Biochemist: The target is the BMC domain of CcmO, a carboxysome assembly protein from Synechococcus sp., and the binder is an antibody Fv.

Target sequence: ALGVICTRSFPAVVGTADMMLKSADVTLIGYEKTGSGFCTAIIRGGYADIKLALEAGVATARQFEQYVSSTILPRPQGNLEAVLP

Starting Fv: VH: QVQLVESGGGVVRPGRSLRLSCAASGFTFSNHHMNWVRQAPGKGLEWVAYIRRSSGRTYYRDSVKGRFTISRDDSKNTLYLQMNSLRTEDTAVYYCARHGGLSSSTGLPINAMDVWGLGTTVTVSS VL: DIVMTQSPLSLSVTPGEPASISCRSSQSVVNSYGFSFLDWYLQKPGHSPQLLIYLASNRFSGVPDRFSGSGSGTEYTLKISRVEAEDVGVYYCMQNYQTPYTFGQGTKLEIK

Co-folded model of the target and the binder:
Amino acid sequence: ALGVICTRSFPAVVGTADMMLKSADVTLIGYEKTGSGFCTAIIRGGYADIKLALEAGVATARQFEQYVSSTILPRPQGNLEAVLP
Amino acid sequence: QVQLVESGGGVVRPGRSLRLSCAASGFTFSNHHMNWVRQAPGKGLEWVAYIRRSSGRTYYRDSVKGRFTISRDDSKNTLYLQMNSLRTEDTAVYYCARHGGLSSSTGLPINAMDVWGLGTTVTVSS
Amino acid sequence: DIVMTQSPLSLSVTPGEPASISCRSSQSVVNSYGFSFLDWYLQKPGHSPQLLIYLASNRFSGVPDRFSGSGSGTEYTLKISRVEAEDVGVYYCMQNYQTPYTFGQGTKLEIK
Repeated sequence: ALGVICTRSFPAVVGTADMMLKSADVTLIGYEKTGSGFCTAIIRGGYADIKLALEAGVATARQFEQYVSSTILPRPQGNLEAVLP
Repeated sequence: QVQLVESGGGVVRPGRSLRLSCAASGFTFSNHHMNWVRQAPGKGLEWVAYIRRSSGRTYYRDSVKGRFTISRDDSKNTLYLQMNSLRTEDTAVYYCARHGGLSSSTGLPINAMDVWGLGTTVTVSS
Repeated sequence: DIVMTQSPLSLSVTPGEPASISCRSSQSVVNSYGFSFLDWYLQKPGHSPQLLIYLASNRFSGVPDRFSGSGSGTEYTLKISRVEAEDVGVYYCMQNYQTPYTFGQGTKLEIK
């Protein structure tokens, strides 16, 4: 599964990712900056770990008024075993 | 009720092995990272080893690396510590400890050892 | 390794009086949001340790509000506003910022 979380700034996305990686067994794929200046972190892991990580990340980002949006891609491809590392 | 119970401690001579077990109940064991922490008689707490949920990646303090192996069996809700080549300085009470989940009040990760067992005593003496 | 140093190592307090325990880390345990990965534990006589404070300042569920944690960077403090007889034991700080995780030496709190 993949998790995606968007924050208003780069320092916020880094701190959010740190909290997510500590709270669940997920790996950071990377981050993207959008044209609006918002920053996105992408994480990979099992669905339960992604859900837990995003809950921690959203709570963190909201506490600092940095949260923009988040989503879970439970099966980003048609075959979960084929696309997971 | 949430509970951790250690077993497998005893008295052994240096160089021998012991296997500690920690039986978990009252929570979904597979959802938590797990630790072993020890306390030598009259001394402070000392972190020994940590195993992550899911992947089972392991981490050790330097003084036990290569001698101790932390492992888990999620189907049996059990954490293990295999202790080989025991030394007198390994004498301690050994606790298993659960890594906390999210706070129900704040949603932040507790990320701390929120549940501890009662401990099992290991004595290494000649 | 991050070394955690507590002071005092022992204190004796009259019931109802405040107590303060400090903990210093050899390097920062703070992330980019300013969260400090510093926990406080109490080990009562004859018992296993119990969590009091996580992330430097958050009280764990069921911990009385007379306990509070503060600090940042490398310096942290646990305060008990009014010590009660049940607060006797050894207090430990611990960093879980990076492995190996490390405890302070402990602070023994006794009642006068």

Which part of the target are we looking at?

Structural biologist: A mostly helical surface. One stretch runs from P11 through G15, M19 and K22 into a loop at A24 and D25, and another runs from A48 to F64. Target residues have no prefix, while H: and L: mark the antibody's heavy and light chains, each numbered sequentially. All structures and outcomes here come from computational prediction, not from measurement.

Biochemist: The first variant combines H:S54N in CDR-H2 with L:Y33S in CDR-L1. What happens?

Structural biologist: The predicted effect is positive. The starting Fv has no reliable placement on the target, but this one settles, with H:N54 lying against D25 and hydrogen bonding to D49, and L:S33 resting on G15. Either mutation could be responsible, and both are carried forward.

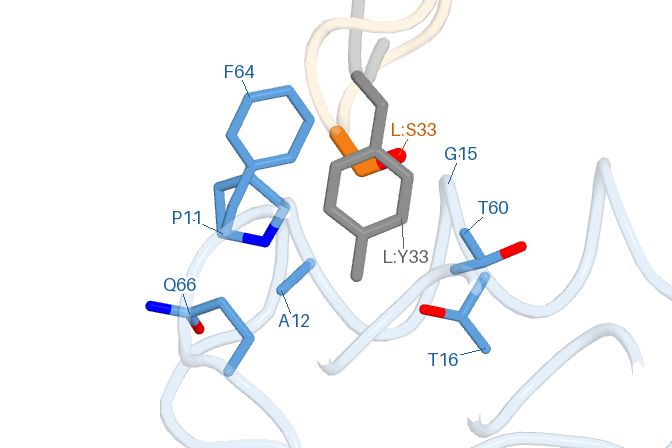
L:Y33S near P11, A12 and G15, with the old side chain gray, the new one orange and target residues blue. These views use one predicted model apiece and draw its polar contacts as dashes; the text goes by what most predictions agree on, which may be fewer bonds.

Biochemist: What about L:F35Q with L:F37Q, both in CDR-L1?

Structural biologist: Computed binding goes down. Both phenylalanines lie against M19, with L:F35 also reaching T60, Q63 and F64, and L:F37 reaching K22. With two glutamines the placement becomes uncertain, perhaps because M19 loses too much nonpolar cover. Neither is kept.

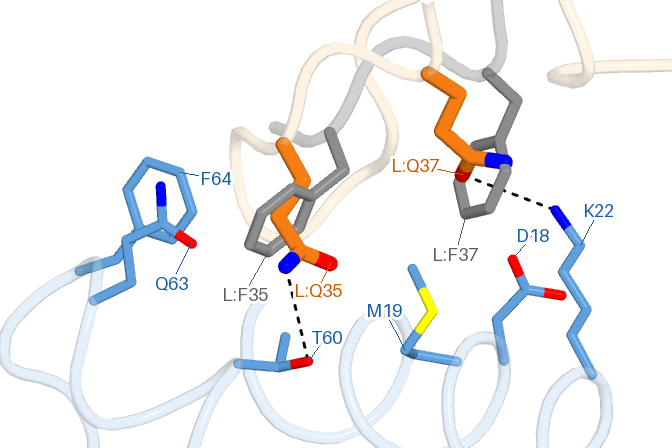
L:F35Q and L:F37Q beside M19, K22, T60, Q63 and F64.

Biochemist: And H:P109I in CDR-H3 together with L:F35V?

Structural biologist: Predicted binding is about the same, so the best design so far stays. Isoleucine keeps the proline's contacts with S23 and A56 but loses M19, and valine retains only F64. Gains elsewhere, including a hydrogen bond from L:S33 to the A12 backbone, may offset the losses.

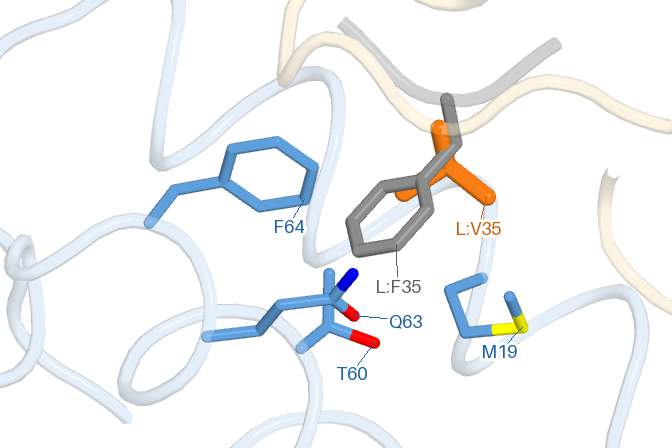
L:F35V with M19, T60, Q63 and F64.

Biochemist: What does L:G34L do in CDR-L1?

Structural biologist: It is predicted to weaken binding. The glycine only grazes F64, and with leucine the complex is no longer well defined. The loop may need glycine's small size or backbone freedom, so glycine stays.

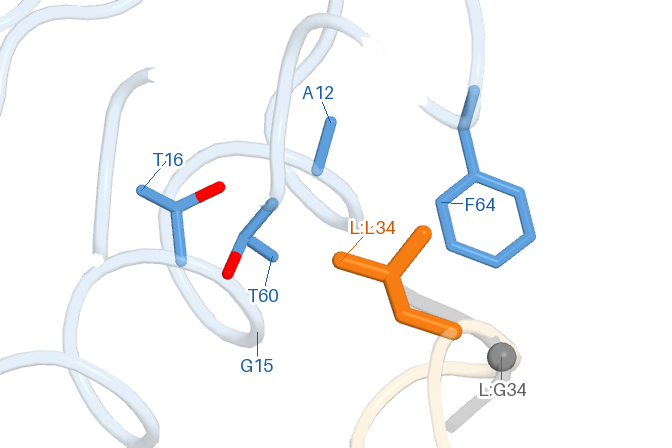
L:G34L near A12, G15 and F64.

Biochemist: Suppose H:T106W in CDR-H3 is paired with L:F37E.

Structural biologist: That variant is predicted to bind more weakly and is dropped. Beforehand, H:T106 just brushes A59 and L:F37 covers M19 and K22; afterwards, no dependable arrangement emerges. Tryptophan may be too bulky, or glutamate unwelcome beside M19 and the acidic D18.

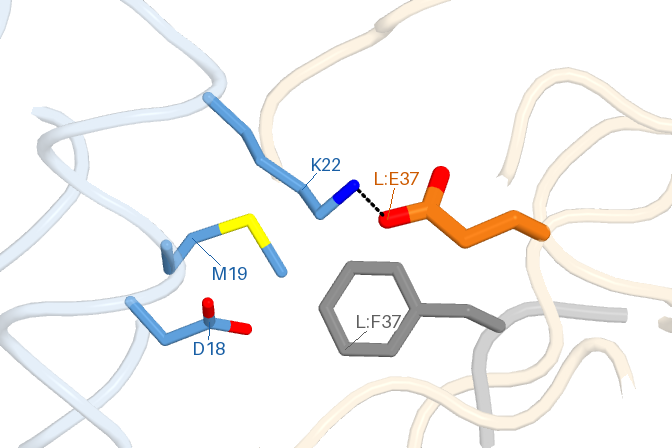
L:F37E beside D18, M19 and K22.

Biochemist: How do H:R57K in CDR-H2 and L:S33G fare?

Structural biologist: Computed binding goes up, and both join the best design so far. Neither arginine nor lysine at H:57 touches the target consistently. L:G33 trades serine's packing against G15 for glancing contacts with P11, A12, G15 and F64. Meanwhile, L:N31 meets G15 and H:H99 hydrogen bonds to the K22 backbone. Glycine may let the loop sit more snugly, though its effect isn't isolated.

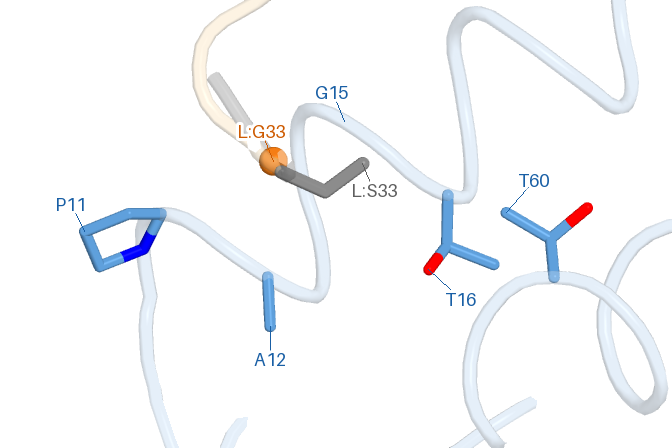
L:S33G near P11, A12 and G15.

Biochemist: What happens with L:G33M at that same position?

Structural biologist: The predicted effect is negative, so glycine remains. Methionine reaches A12, G15, A61 and F64, but L:N31 loses G15, L:S32 loses V14, and H:H33 loses its hydrogen bond to the K22 backbone. The larger side chain seems to make its contacts at the expense of others.

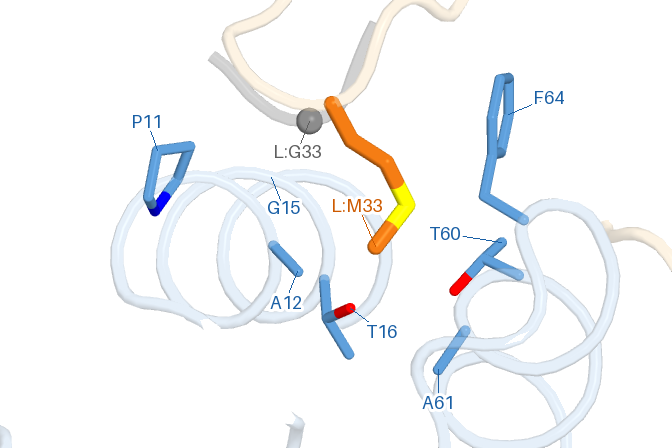
L:G33M among A12, G15, A61 and F64.

Biochemist: And next door, L:S32V?

Structural biologist: Computed binding falls sharply, and serine is retained. It hydrogen bonds to the backbone at P11 and G15 while nestling against P11 and V14. Valine has no hydroxyl and adds a branch, which may explain why the Fv can no longer be placed reliably.

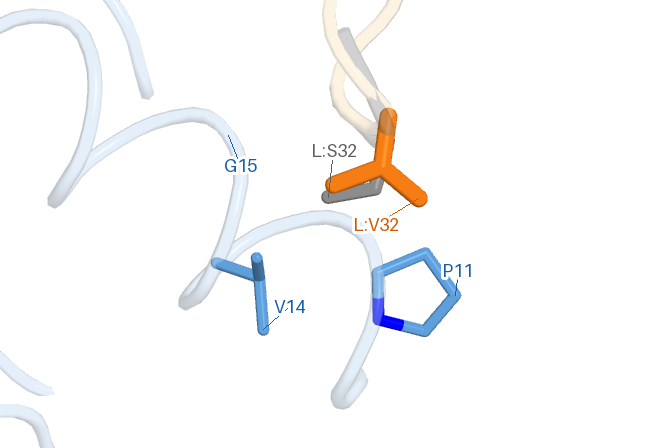
L:S32V beside P11, V14 and G15.

Biochemist: Over in CDR-H2, what does H:R52Y do?

Structural biologist: It is predicted to strengthen binding and is carried forward. Arginine forms a salt bridge with D25 and hydrogen bonds to the backbone of L21 and A24. Tyrosine keeps the L21 bond and lies against A24 and D25. Fitting a ring against this loop apparently outweighs losing the salt bridge, the A24 bond and the bond from H:H99 to K22.

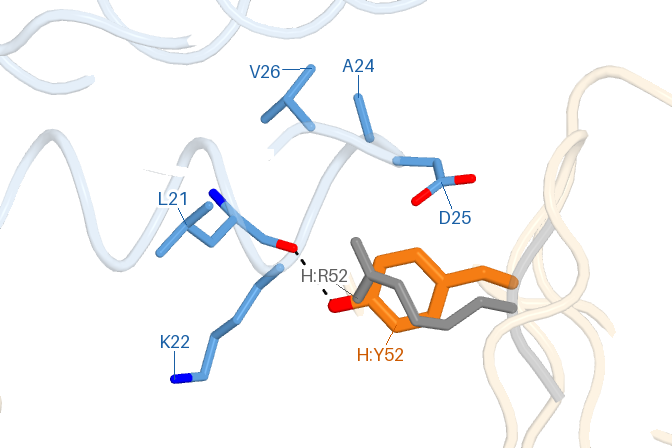
H:R52Y with L21, A24 and D25.

Biochemist: What about H:H99Y plus H:G107V in CDR-H3?

Structural biologist: The predicted effect is strongly negative, and both are discarded. H:H99 only skims K22, as H:G107 does A59, yet replacing them leaves the binding mode unresolved. Crowding or a changed loop shape is plausible, but those faint contacts don't tell us which mutation matters.

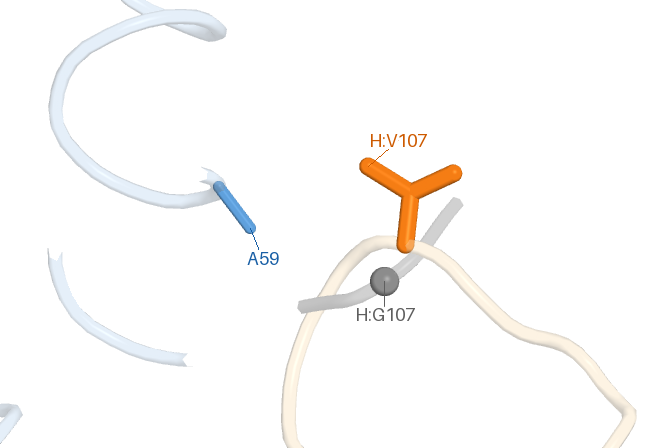
H:G107V near A59.

Biochemist: How does H:P109M do alone?

Structural biologist: Computed binding drops, so proline stays. It touches M19 and A56, whereas methionine keeps only A56. The salt bridge from H:R53 to D49 and the contact of H:L102 with L52 also go, despite new hydrogen bonds to the S23 backbone. Proline's compact ring may help seat the heavy chain.

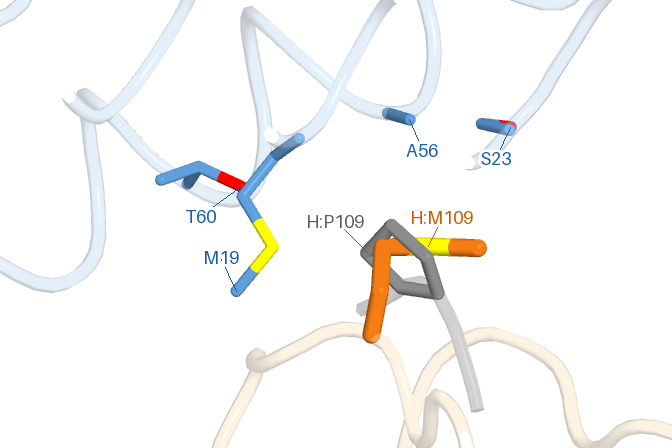
H:P109M near M19, S23 and A56.

Biochemist: And H:H33T in CDR-H1?

Structural biologist: It is predicted to bind far more weakly and is set aside. Histidine hydrogen bonds to the K22 backbone and leans on A24. Threonine is probably too short to do the same, and the variant finds no convincing placement.

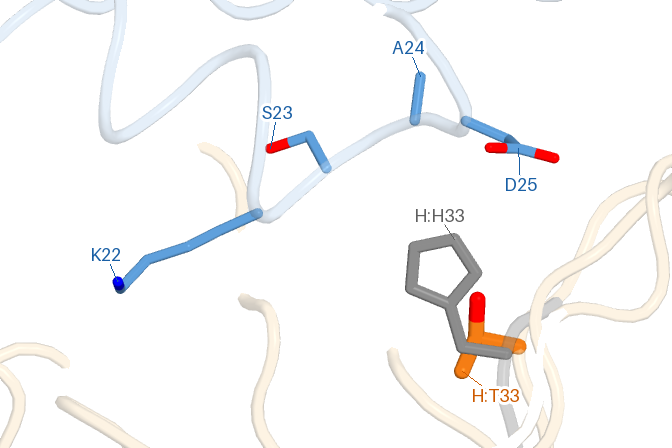
H:H33T beside K22, S23 and A24.

Biochemist: What follows from H:L102N in CDR-H3?

Structural biologist: The mutation is predicted to weaken binding. Leucine sits against L52, E55 and A56. Asparagine keeps A56 and hydrogen bonds to E55 and the L52 backbone, but polar groups must shed water to make such bonds, and that may not repay the lost nonpolar packing. Leucine stays.

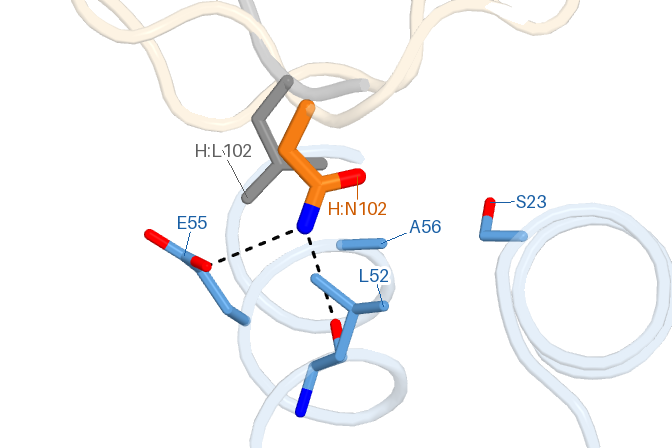
H:L102N with L52, E55 and A56.

Biochemist: Back in CDR-L1, how does L:F37W compare?

Structural biologist: Computed binding goes down. Tryptophan retains M19 and K22 and adds packing and a hydrogen bond with D18, but L:S32 loses its packing against P11 and L:F35 loses Q63. The larger ring may disturb the rest of the loop, and phenylalanine is kept.

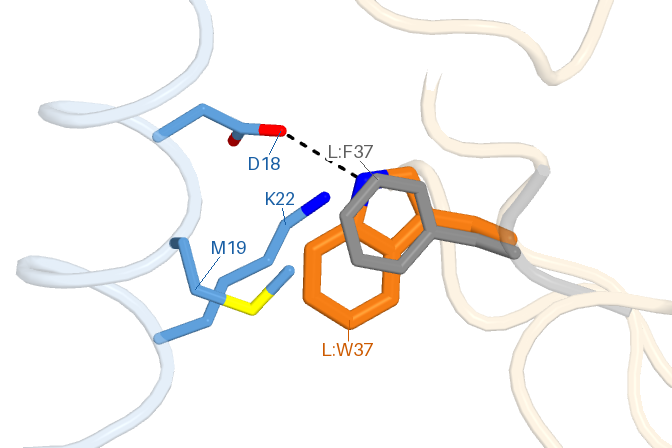
L:F37W beside D18, M19 and K22.

Biochemist: What about L:F35N?

Structural biologist: This variant is predicted to bind more tightly and becomes the best design so far. Asparagine keeps M19 but gives up T60, Q63 and F64, while H:H99 regains its hydrogen bond to the K22 backbone. The contacts don't fully explain the gain, though the ring at L:35 appears dispensable.

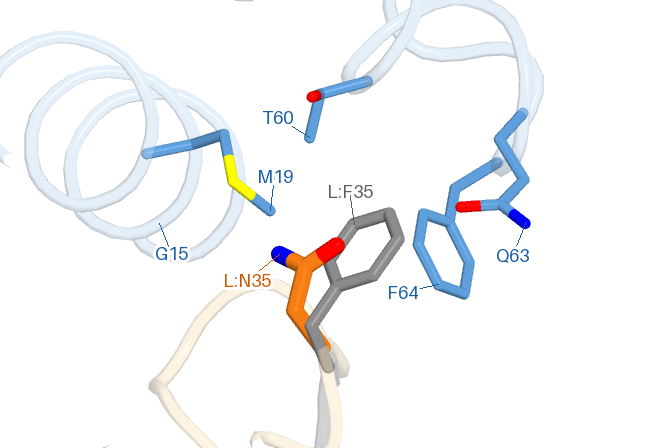
L:F35N with M19, T60, Q63 and F64.

Biochemist: What is the effect of H:R53P in CDR-H2?

Structural biologist: It is predicted to weaken binding greatly, so arginine remains. Its salt bridge with D49 and packing against L52 give way to a proline contact with D25, and H:H33 loses its bond to K22. Both the missing charge and proline's backbone constraint could contribute.

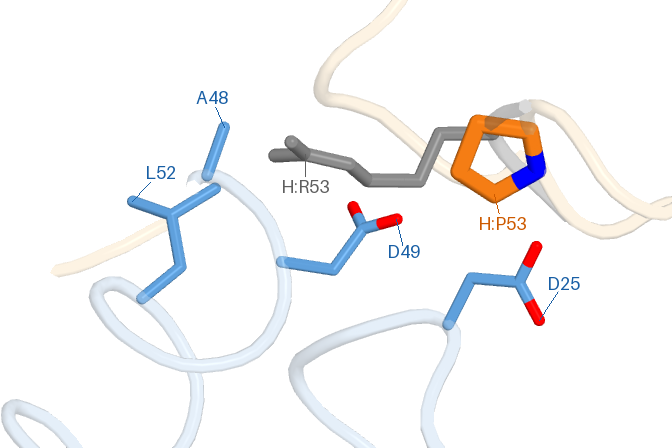
H:R53P near D25, D49 and L52.

Biochemist: And H:R53L combined with H:S55H in the same loop?

Structural biologist: Computed binding again falls steeply, and neither is adopted. Leucine lies against A24 and D25 instead of reaching D49 and L52. Histidine merely brushes D25, which serine hydrogen bonds through both backbone and side chain. Losing polar partners for both aspartates is a likely cause, though the shares can't be separated.

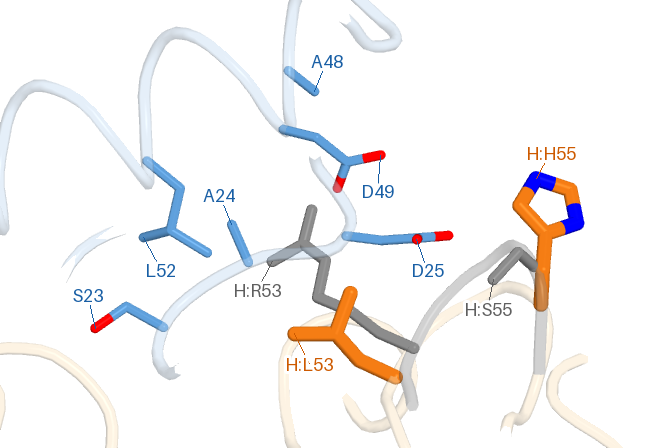
H:R53L and H:S55H near A24, D25, D49 and L52.

Biochemist: How about H:P109L with L:G34V?

Structural biologist: The predicted effect is negative, leaving the best design so far unchanged. Leucine keeps M19 but exchanges A56 for K22 and S23, while valine meets V14 and G15 where glycine grazed F64. The Fv shifts, losing the salt bridge from H:R53 to D49 and the bond from H:Y52 to L21. Added bulk at either position might drive that movement.

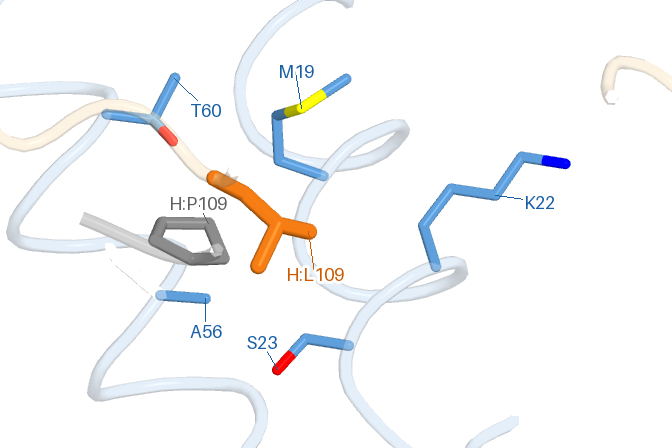
H:P109L among M19, K22, S23 and A56.

Biochemist: Which design comes out best overall?

Structural biologist: The one carrying H:R52Y, H:S54N, H:R57K, L:Y33G and L:F35N. It is predicted to bind far more tightly than the start, with a confidently modelled interface.

Final Fv: VH: QVQLVESGGGVVRPGRSLRLSCAASGFTFSNHHMNWVRQAPGKGLEWVAYIYRNSGKTYYRDSVKGRFTISRDDSKNTLYLQMNSLRTEDTAVYYCARHGGLSSSTGLPINAMDVWGLGTTVTVSS VL: DIVMTQSPLSLSVTPGEPASISCRSSQSVVNSGGNSFLDWYLQKPGHSPQLLIYLASNRFSGVPDRFSGSGSGTEYTLKISRVEAEDVGVYYCMQNYQTPYTFGQGTKLEIK

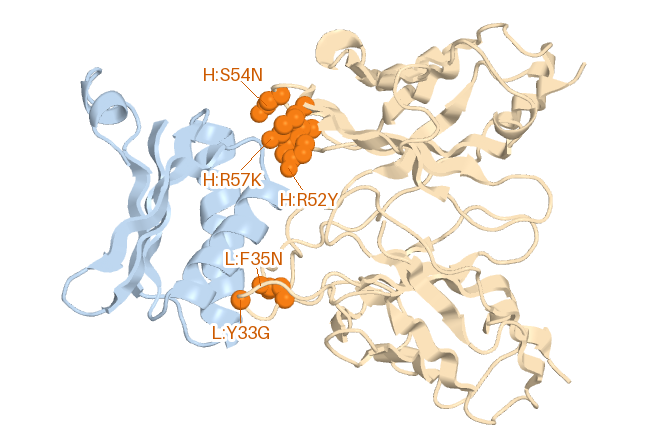
The whole final complex, with the target pale blue, the binder pale orange and side chains that differ from the start as orange spheres.

Biochemist: So what does this target want from a binder?

Structural biologist: The predictions favor polar partners for its aspartates: H:R53 and H:N54 for D49, and H:S55 for D25. They also favor hydrogen bonds to its backbone, from H:H33 at K22, H:Y52 at L21, and L:S32 at P11 and G15, with the tyrosine ring also covering A24 and D25. Nonpolar packing comes from H:L102 against L52 and A56, and from H:P109 and L:F37 around M19. In CDR-L1, they prefer glycines at L:33 and L:34, and asparagine over phenylalanine at L:35.

They argue against adding bulk at those glycines, enlarging L:F37 or making H:L102 polar, and especially against giving up the polar contacts of H:H33, H:R53 or L:S32. On this surface, a new contact is often a poor trade when it displaces existing ones.